Mutating a nanobody against a glutaredoxin domain-containing protein

The target was a glutaredoxin domain-containing protein from unclassified Gammaproteobacteria.

Target sequence: MSLKRKLKRVKKVTKKQNSSLIYTVYSKKNCSFCDRAITLLEDLNHQVIVKKIDEDIAHFTEMREKAPAMRTMPVIFENNDLIGGYSDLINSLEHE

Starting nanobody binder, numbered sequentially along the chain: EVQLVESGGGLVQPGGSLRLSCAASGSIVRISTKAWYRQAPGKGRELVAGIDFFGDIDYADSVKGRFTISRDNAKNTLYLQMNSLRPEDTAVYYCAFDLFGGGYSDEADYWGQGTLVTVSS

Backbone model:
Amino acid sequence: MSLKRKLKRVKKVTKKQNSSLIYTVYSKKNCSFCDRAITLLEDLNHQVIVKKIDEDIAHFTEMREKAPAMRTMPVIFENNDLIGGYSDLINSLEHE
Amino acid sequence: EVQLVESGGGLVQPGGSLRLSCAASGSIVRISTKAWYRQAPGKGRELVAGIDFFGDIDYADSVKGRFTISRDNAKNTLYLQMNSLRPEDTAVYYCAFDLFGGGYSDEADYWGQGTLVTVSS
């Protein structure tokens, strides 16, 4: 594979990561999967908004309203679409 | 700041009963999984009973049918009714609150100082 093709591949991946997608991660203290999700999304150069439910109960209320079926943390959105938890994020990213 | 204060421990004979209370402060406690743990001398801390945010209750096998966990959300208080007490129930009992999430962990977010229960003849 030529250097030009490698650079196009890197540029294509970077372009996808710099799309209009915004991730929102509802998080809390003492949550390793929350931290892993945030780190993964930041390492992929995605835009990430972190809302910690232990810092502001309004974040918890918002999370419950938007994702009433979620029983675990983290709770992750891609734009306004519920991804789910950490495992769901991994599956989502593998199919993109 | 969240504070958890246990009370109701003491000395009781085998077959007796005690009712433990855990008074909690702070609005964040309403979004917590709530549990009682105990630690006997020289042993690790173990889950006794828990009630999650959705109201689902779980008991350790060793206390099923003898202990009852309950809560009063208006008073921010967690209870453990302990009946048919045995010497093996002797331990320091801790209440613990873990912010939203379905599991029980020995590293919960907030812990009380503990209350001693001694079951002895």

All structures and binding effects described here were predicted by computation, and none was measured in a laboratory.

The first candidate carried Phe54→Ile in the binder's CDR2 loop, where the phenylalanine lay against target Arg64 and Arg71. The mutation was predicted to make the nanobody bind worse, and the starting design was retained. No reliable model of the new complex emerged. A flat aromatic ring can lie along arginine side chains, which branched isoleucine probably did less well.

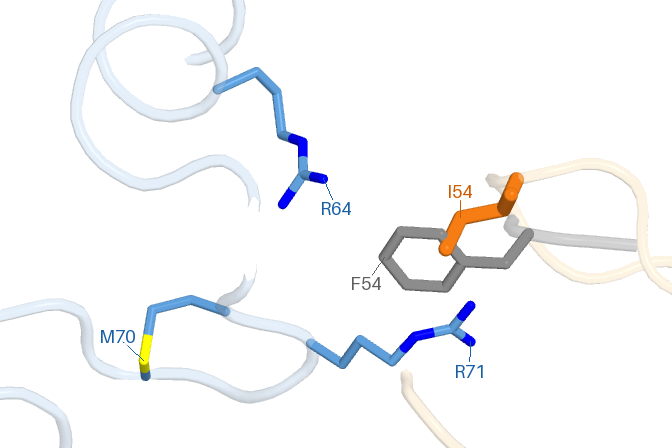
Binder Phe54→Ile is shown with the old side chain in gray, the new one in orange, and target Arg64, Met70 and Arg71 in blue. Each close-up shows one of several predicted models, with close polar atoms joined by dashes; the text counts only contacts that most of the models share.

The second candidate combined Phe53→Tyr in CDR2 with Glu107→Asn in CDR3. Phe53 rested on target Phe60, while Glu107 had no lasting contact. The predicted interaction was essentially unaffected, and neither mutation was kept. Tyr53 still met Phe60, suggesting that either ring could serve. Asn107 grazed target Asn30, and binder Ile31 lost its contact with target Ile53.

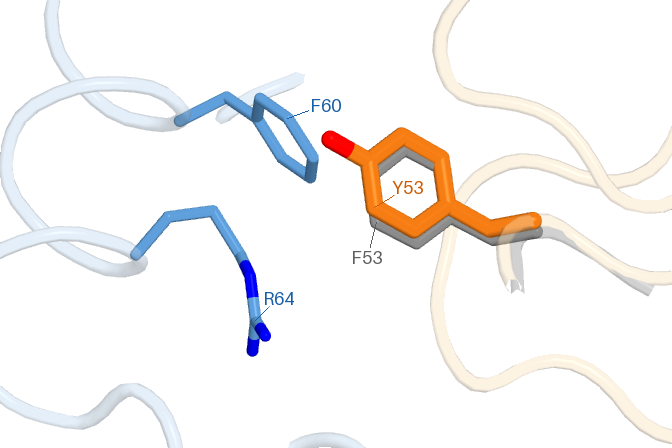
Binder Phe53→Tyr is shown beside target Phe60 and Arg64.

The third candidate paired Phe53→Tyr, again facing target Phe60, with Asp98→Glu in CDR3, where the aspartate formed a salt bridge to target Lys28. The computed change in binding was negligible, so the starting design stood. Tyr53 preserved the ring contact, but Glu98 only brushed Lys28. Binder Leu99 gained a backbone hydrogen bond to that lysine, which may have offset the lost salt bridge.

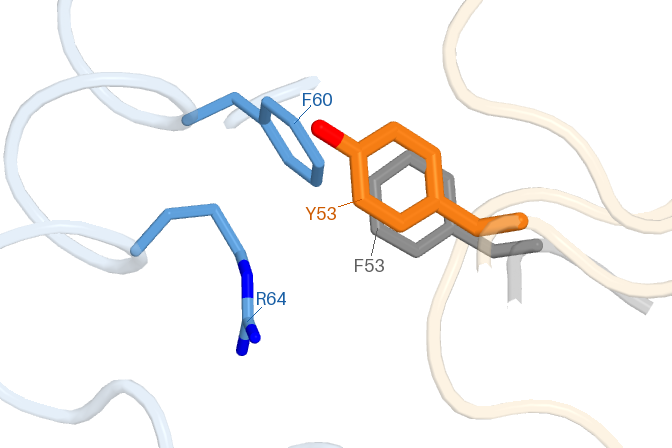
This candidate's Phe53→Tyr mutation appears with target Phe60 and Arg64.

The fourth candidate carried Asp58→Lys in CDR2 and Glu107→Asn in CDR3, replacing two residues without a stable partner on the target. With both, the binder formed a stronger predicted interaction than the starting design and became the best design so far. Neither new residue held a contact, although binder Leu99 now reached target Lys29. The contacts did not clearly explain the gain, and neither mutation was tested alone.

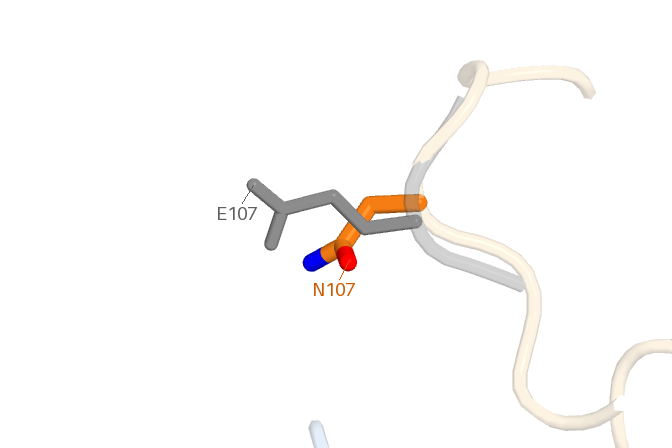
Binder Glu107→Asn is shown with no target residue near enough to draw.

Building on that pair, the fifth candidate added Leu99→Ile in CDR3, where leucine touched target Lys28, Lys29 and Asp54. Predicted affinity improved, and the mutation was carried forward. Ile99 kept Lys28 and Asp54 but exchanged Lys29 for target Ile53, while binder Phe100 gained contact with target Thr72. Branching nearer the backbone probably brought the nonpolar side chain against a better hydrophobic partner.

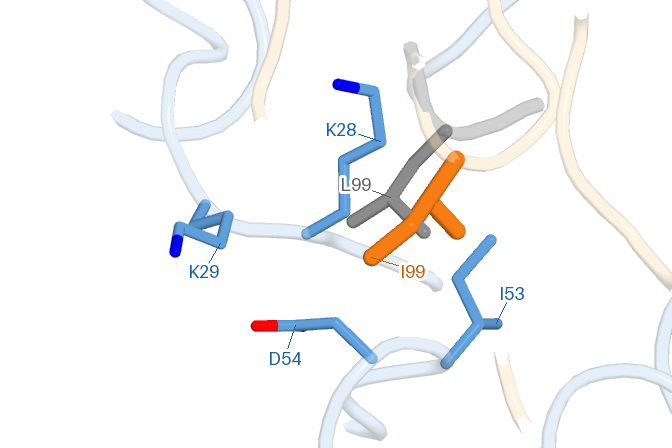
Binder Leu99→Ile is shown among target Lys28, Lys29, Ile53 and Asp54.

The sixth candidate introduced Ile28→Leu in CDR1, at a residue resting against target Asp54. This mutation was predicted to help binding and joined the best design so far. Leu28 still met Asp54. Binder Ile99 gained a backbone hydrogen bond to target Lys28 and contact with target Lys29, while binder Phe100 lost target Thr72. Leucine's different shape may have let the binder settle more favourably.

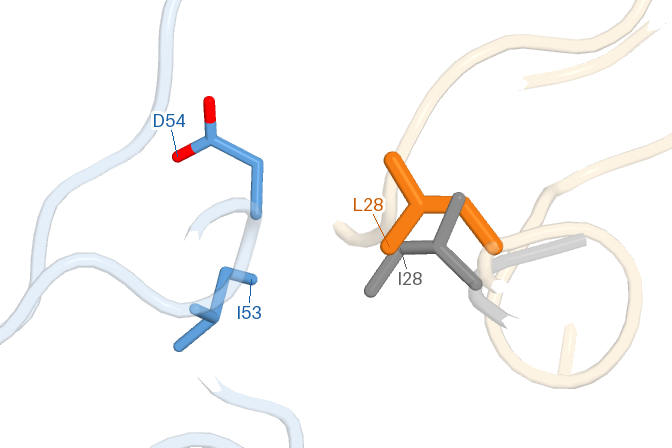
Binder Ile28→Leu is shown near target Ile53 and Asp54.

The seventh candidate carried Ser105→Thr in CDR3, where serine made no persistent contact. The modelled nanobody bound about as well as the best design so far, and the mutation was not kept. Threonine also failed to engage the target, so its extra methyl group presumably had little to act on.

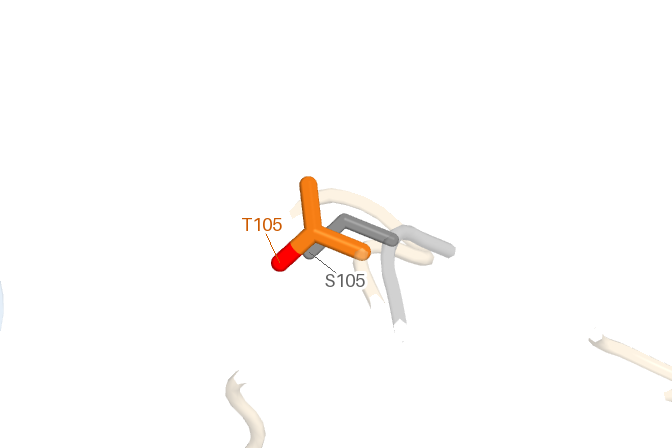
Binder Ser105→Thr appears without target residues, none being close enough to draw.

The eighth candidate changed adjacent CDR2 rings through Phe53→Trp and Phe54→His. Phe53 had touched target Phe60, and Phe54 target Arg64 and Arg71. Interaction was predicted to be strongly disfavoured, and both mutations were discarded. The binder could not be placed with confidence. Tryptophan may have been too bulky, or histidine too small and polar, but their effects could not be separated.

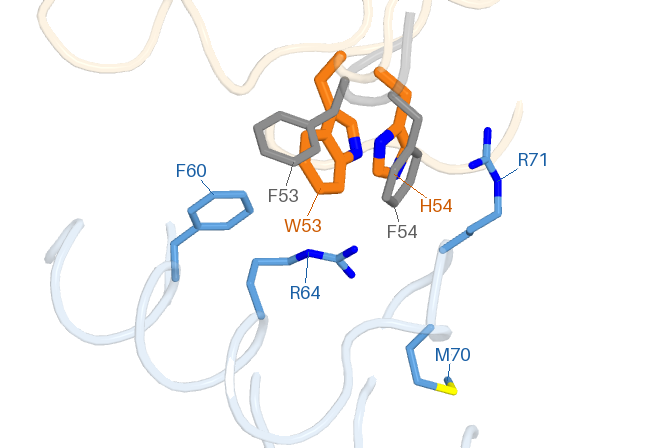
Binder Phe53→Trp and Phe54→His are shown with target Phe60, Arg64, Met70 and Arg71.

The ninth candidate joined Phe53→Tyr, opposite target Phe60, with Ile99→Thr. Ile99 lay against target Lys28, Lys29 and Ile53 and made a backbone hydrogen bond to Lys28. Computed binding decreased, and the pair was dropped. Tyr53 retained Phe60, and Thr99 touched target Lys28, Ile53 and Asp54. Because Tyr53 had appeared in two neutral candidates, the smaller, more polar threonine was the likelier cause, though it was not tested alone.

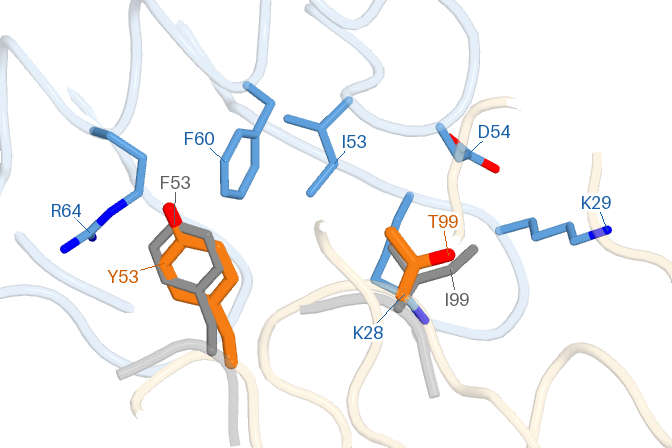
Binder Ile99→Thr and Phe53→Tyr are shown with target Lys28, Lys29, Ile53, Asp54, Phe60 and Arg64.

The tenth candidate combined Ile31→Ala in CDR1 with Tyr110→Ile in CDR3. Ile31 sat against target Ile57 and Phe60, while Tyr110 lay along target Lys29 and hydrogen-bonded to it. Carrying both, the binder formed a far weaker predicted interaction than the best design so far, and it was set aside. Its position on the target was uncertain. Reduced hydrophobic contact at position 31, loss of the tyrosine's ring and hydroxyl, or both could have been responsible.

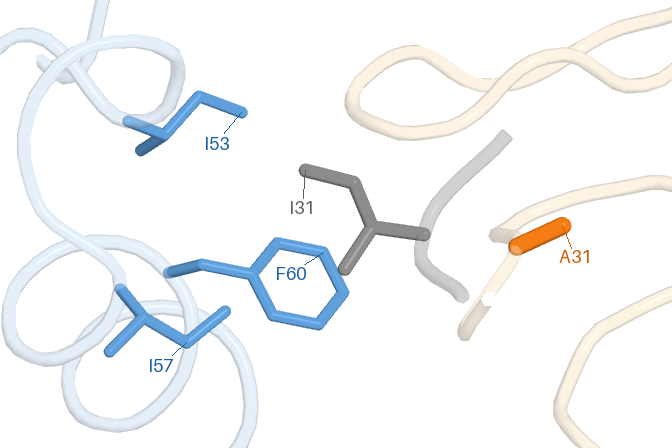
Binder Ile31→Ala is shown with target Ile53, Ile57 and Phe60.

The eleventh candidate carried Gly102→Ala and Gly103→Asp in CDR3. Gly102 only skimmed target Lys28, and Gly103 had no regular partner. Predicted affinity improved, making this the best design so far. Ala102 lightly touched target Arg71 and Thr72, while Asp103 held no contact. Binder Phe100 regained Thr72, and binder Ile99 lost its hydrogen bond to Lys28 and its contact with target Lys29. Replacing two flexible glycines may have steadied the loop, although neither mutation could be credited individually.

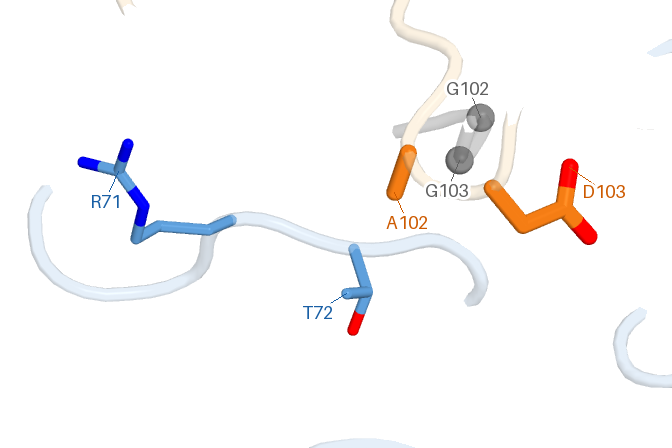
Binder Gly102→Ala and Gly103→Asp are shown with target Arg71 and Thr72.

The twelfth candidate paired Phe54→Leu with Asn107→Ser. Phe54 contacted target Arg64 and Arg71, and Asn107 by now grazed target Asn30. The pair was predicted to hinder binding severely and was not retained. No dependable bound arrangement was found. The result fitted a need for the ring at position 54, though serine might have contributed.

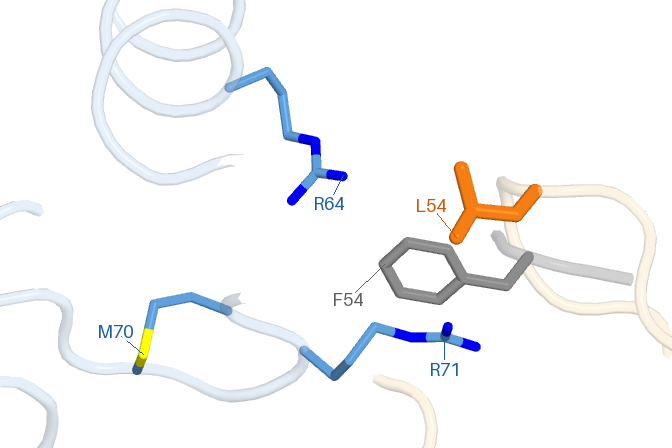
Binder Phe54→Leu is shown beside target Arg64, Met70 and Arg71.

The thirteenth candidate introduced Leu28→Pro, where the binder's leucine leaned on target Asp54. It was predicted to make the nanobody bind far worse, so leucine stayed. Pro28 scarcely reached Asp54. Proline's compact ring offers less reach and restricts the backbone, so it may also have distorted CDR1.

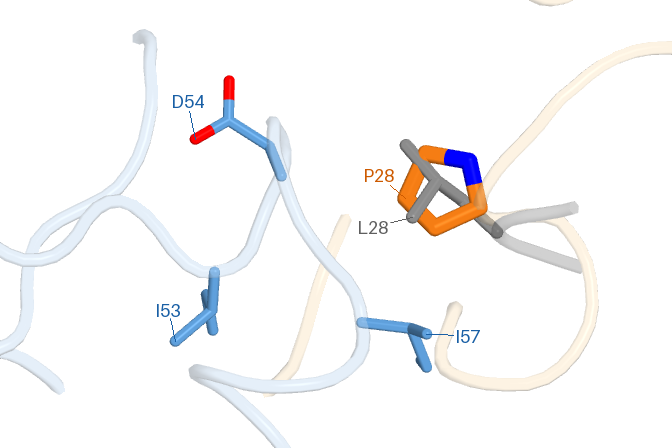
Binder Leu28→Pro is shown with target Ile53, Asp54 and Ile57.

The fourteenth candidate carried Phe100→Ser in CDR3. The phenylalanine nestled among target Phe60, Met63, Arg64, Arg71, Thr72 and Met73. The predicted interaction was heavily disfavoured, and the mutation was rejected. The modelled complex was too uncertain to assign contacts, but small, polar serine probably left a largely hydrophobic pocket unfilled.

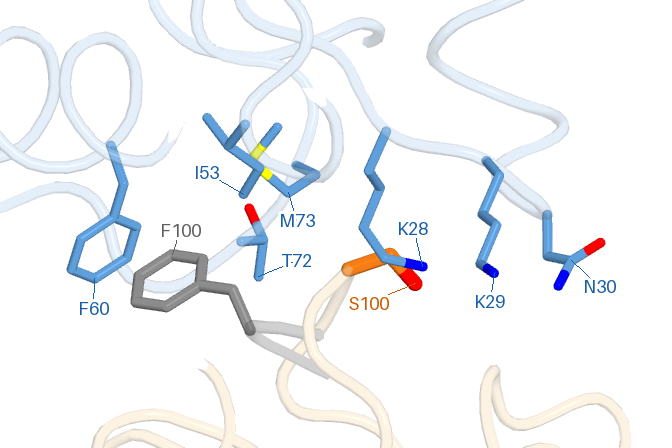
Binder Phe100→Ser is laid onto the earlier design's pose, with target residues including Ile53, Phe60, Thr72 and Met73.

The fifteenth candidate combined Phe54→Met, at the contact with target Arg64 and Arg71, and Phe100→Trp, in the pocket around target Phe60 and Met63. With these, the binder's expected interaction was far weaker than that of the best design so far, and neither was kept. No trustworthy placement resulted. Tryptophan may have overfilled the pocket, flexible methionine may have substituted poorly for a ring, or both.

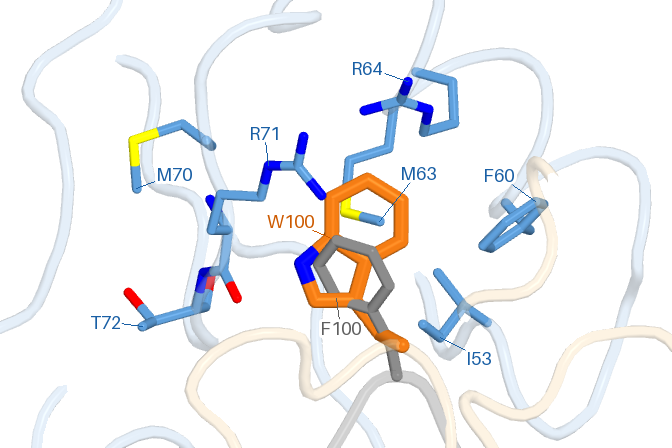
Binder Phe100→Trp is shown among target residues including Phe60, Met63, Arg64, Arg71 and Thr72.

The sixteenth candidate carried Phe54→Val and Asp98→Trp, replacing the ring against target Arg64 and Arg71 and the acid paired with target Lys28. Computed binding showed a large decrease, and the candidate was dropped. Its binding geometry remained unresolved. Valine lacks the ring's broad face and tryptophan cannot form a salt bridge, so either could have mattered.

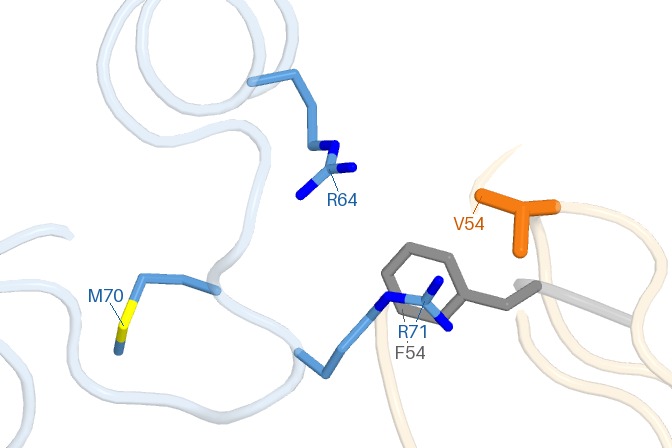
Binder Phe54→Val is shown with target Arg64, Met70 and Arg71.

The seventeenth candidate introduced Asp109→Glu in CDR3. The aspartate formed a salt bridge with target Lys28, rested on target Lys29 and hydrogen-bonded to target Asn30. Predicted affinity was greatly reduced, so aspartate remained. Glu109 touched Lys29 and Asn30 but lost both polar bonds and approached the like-charged target Asp54. Binder Tyr110 also ceased to pack against Lys29. One extra methylene apparently carried the charge out of position.

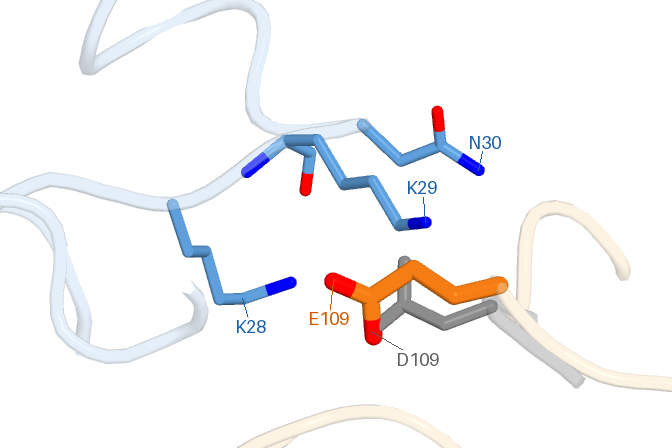
Binder Asp109→Glu is shown beside target Lys28, Lys29 and Asn30.

The eighteenth candidate carried Ile31→Val, at the CDR1 contact with target Ile57 and Phe60. The mutation was predicted to hinder binding greatly and was not adopted. Val31 kept both partners, and binder Phe53 gained contact with target Arg64. The shorter side chain may have fitted less snugly, but the contacts did not explain so large a loss.

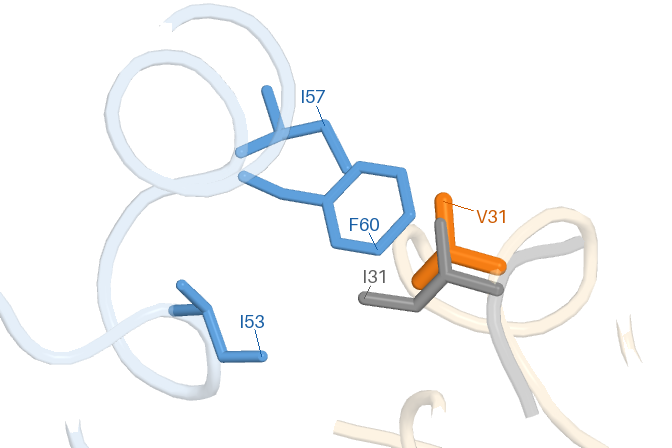
Binder Ile31→Val is shown near target Ile53, Ile57 and Phe60.

The best design overall was the eleventh candidate, carrying Ile28→Leu, Asp58→Lys, Leu99→Ile, Gly102→Ala, Gly103→Asp and Glu107→Asn. It was predicted to bind far better than the starting nanobody, with a confidently modelled interface.

Final sequence: EVQLVESGGGLVQPGGSLRLSCAASGSLVRISTKAWYRQAPGKGRELVAGIDFFGDIKYADSVKGRFTISRDNAKNTLYLQMNSLRPEDTAVYYCAFDIFGADYSDNADYWGQGTLVTVSS

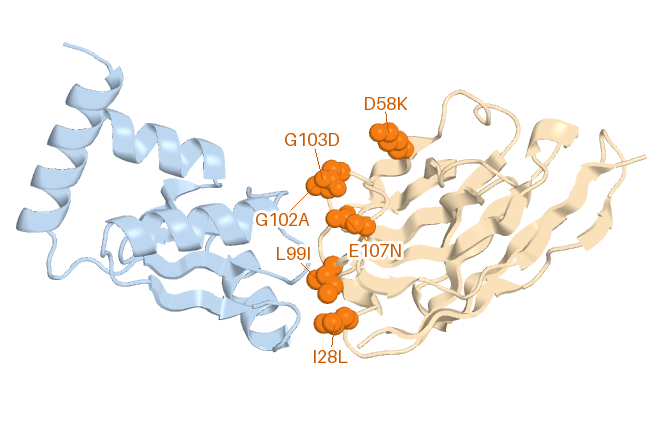
The whole final complex is shown with the target in pale blue, the binder in pale orange, and side chains that differ from the start as orange spheres.

Against this target, the predictions favoured a closely fitted nonpolar centre. Binder Phe100 occupied the pocket around target Phe60, Met63 and Met73, binder Phe54 lay against target Arg64 and Arg71, and binder Ile31 covered target Ile57 and Phe60. Leucine was preferred at binder position 28 and isoleucine at 99, while 53 appeared to accept phenylalanine or tyrosine.

Around that centre, the favoured design met positive charges with aspartates. Binder Asp98 and Asp109 paired with target Lys28, and binder Asp52 and Asp56, which were never varied, paired with target Arg71. Binder Tyr110 added a hydrogen bond to target Lys29. At the binder's periphery, Lys58 with Asn107 and Ala102 with Asp103 were favoured as pairs. The predictions argued against replacing the binder's Phe54 or Phe100, shortening Ile31, placing proline at 28 or lengthening Asp109, and more tentatively against a polar residue at 99.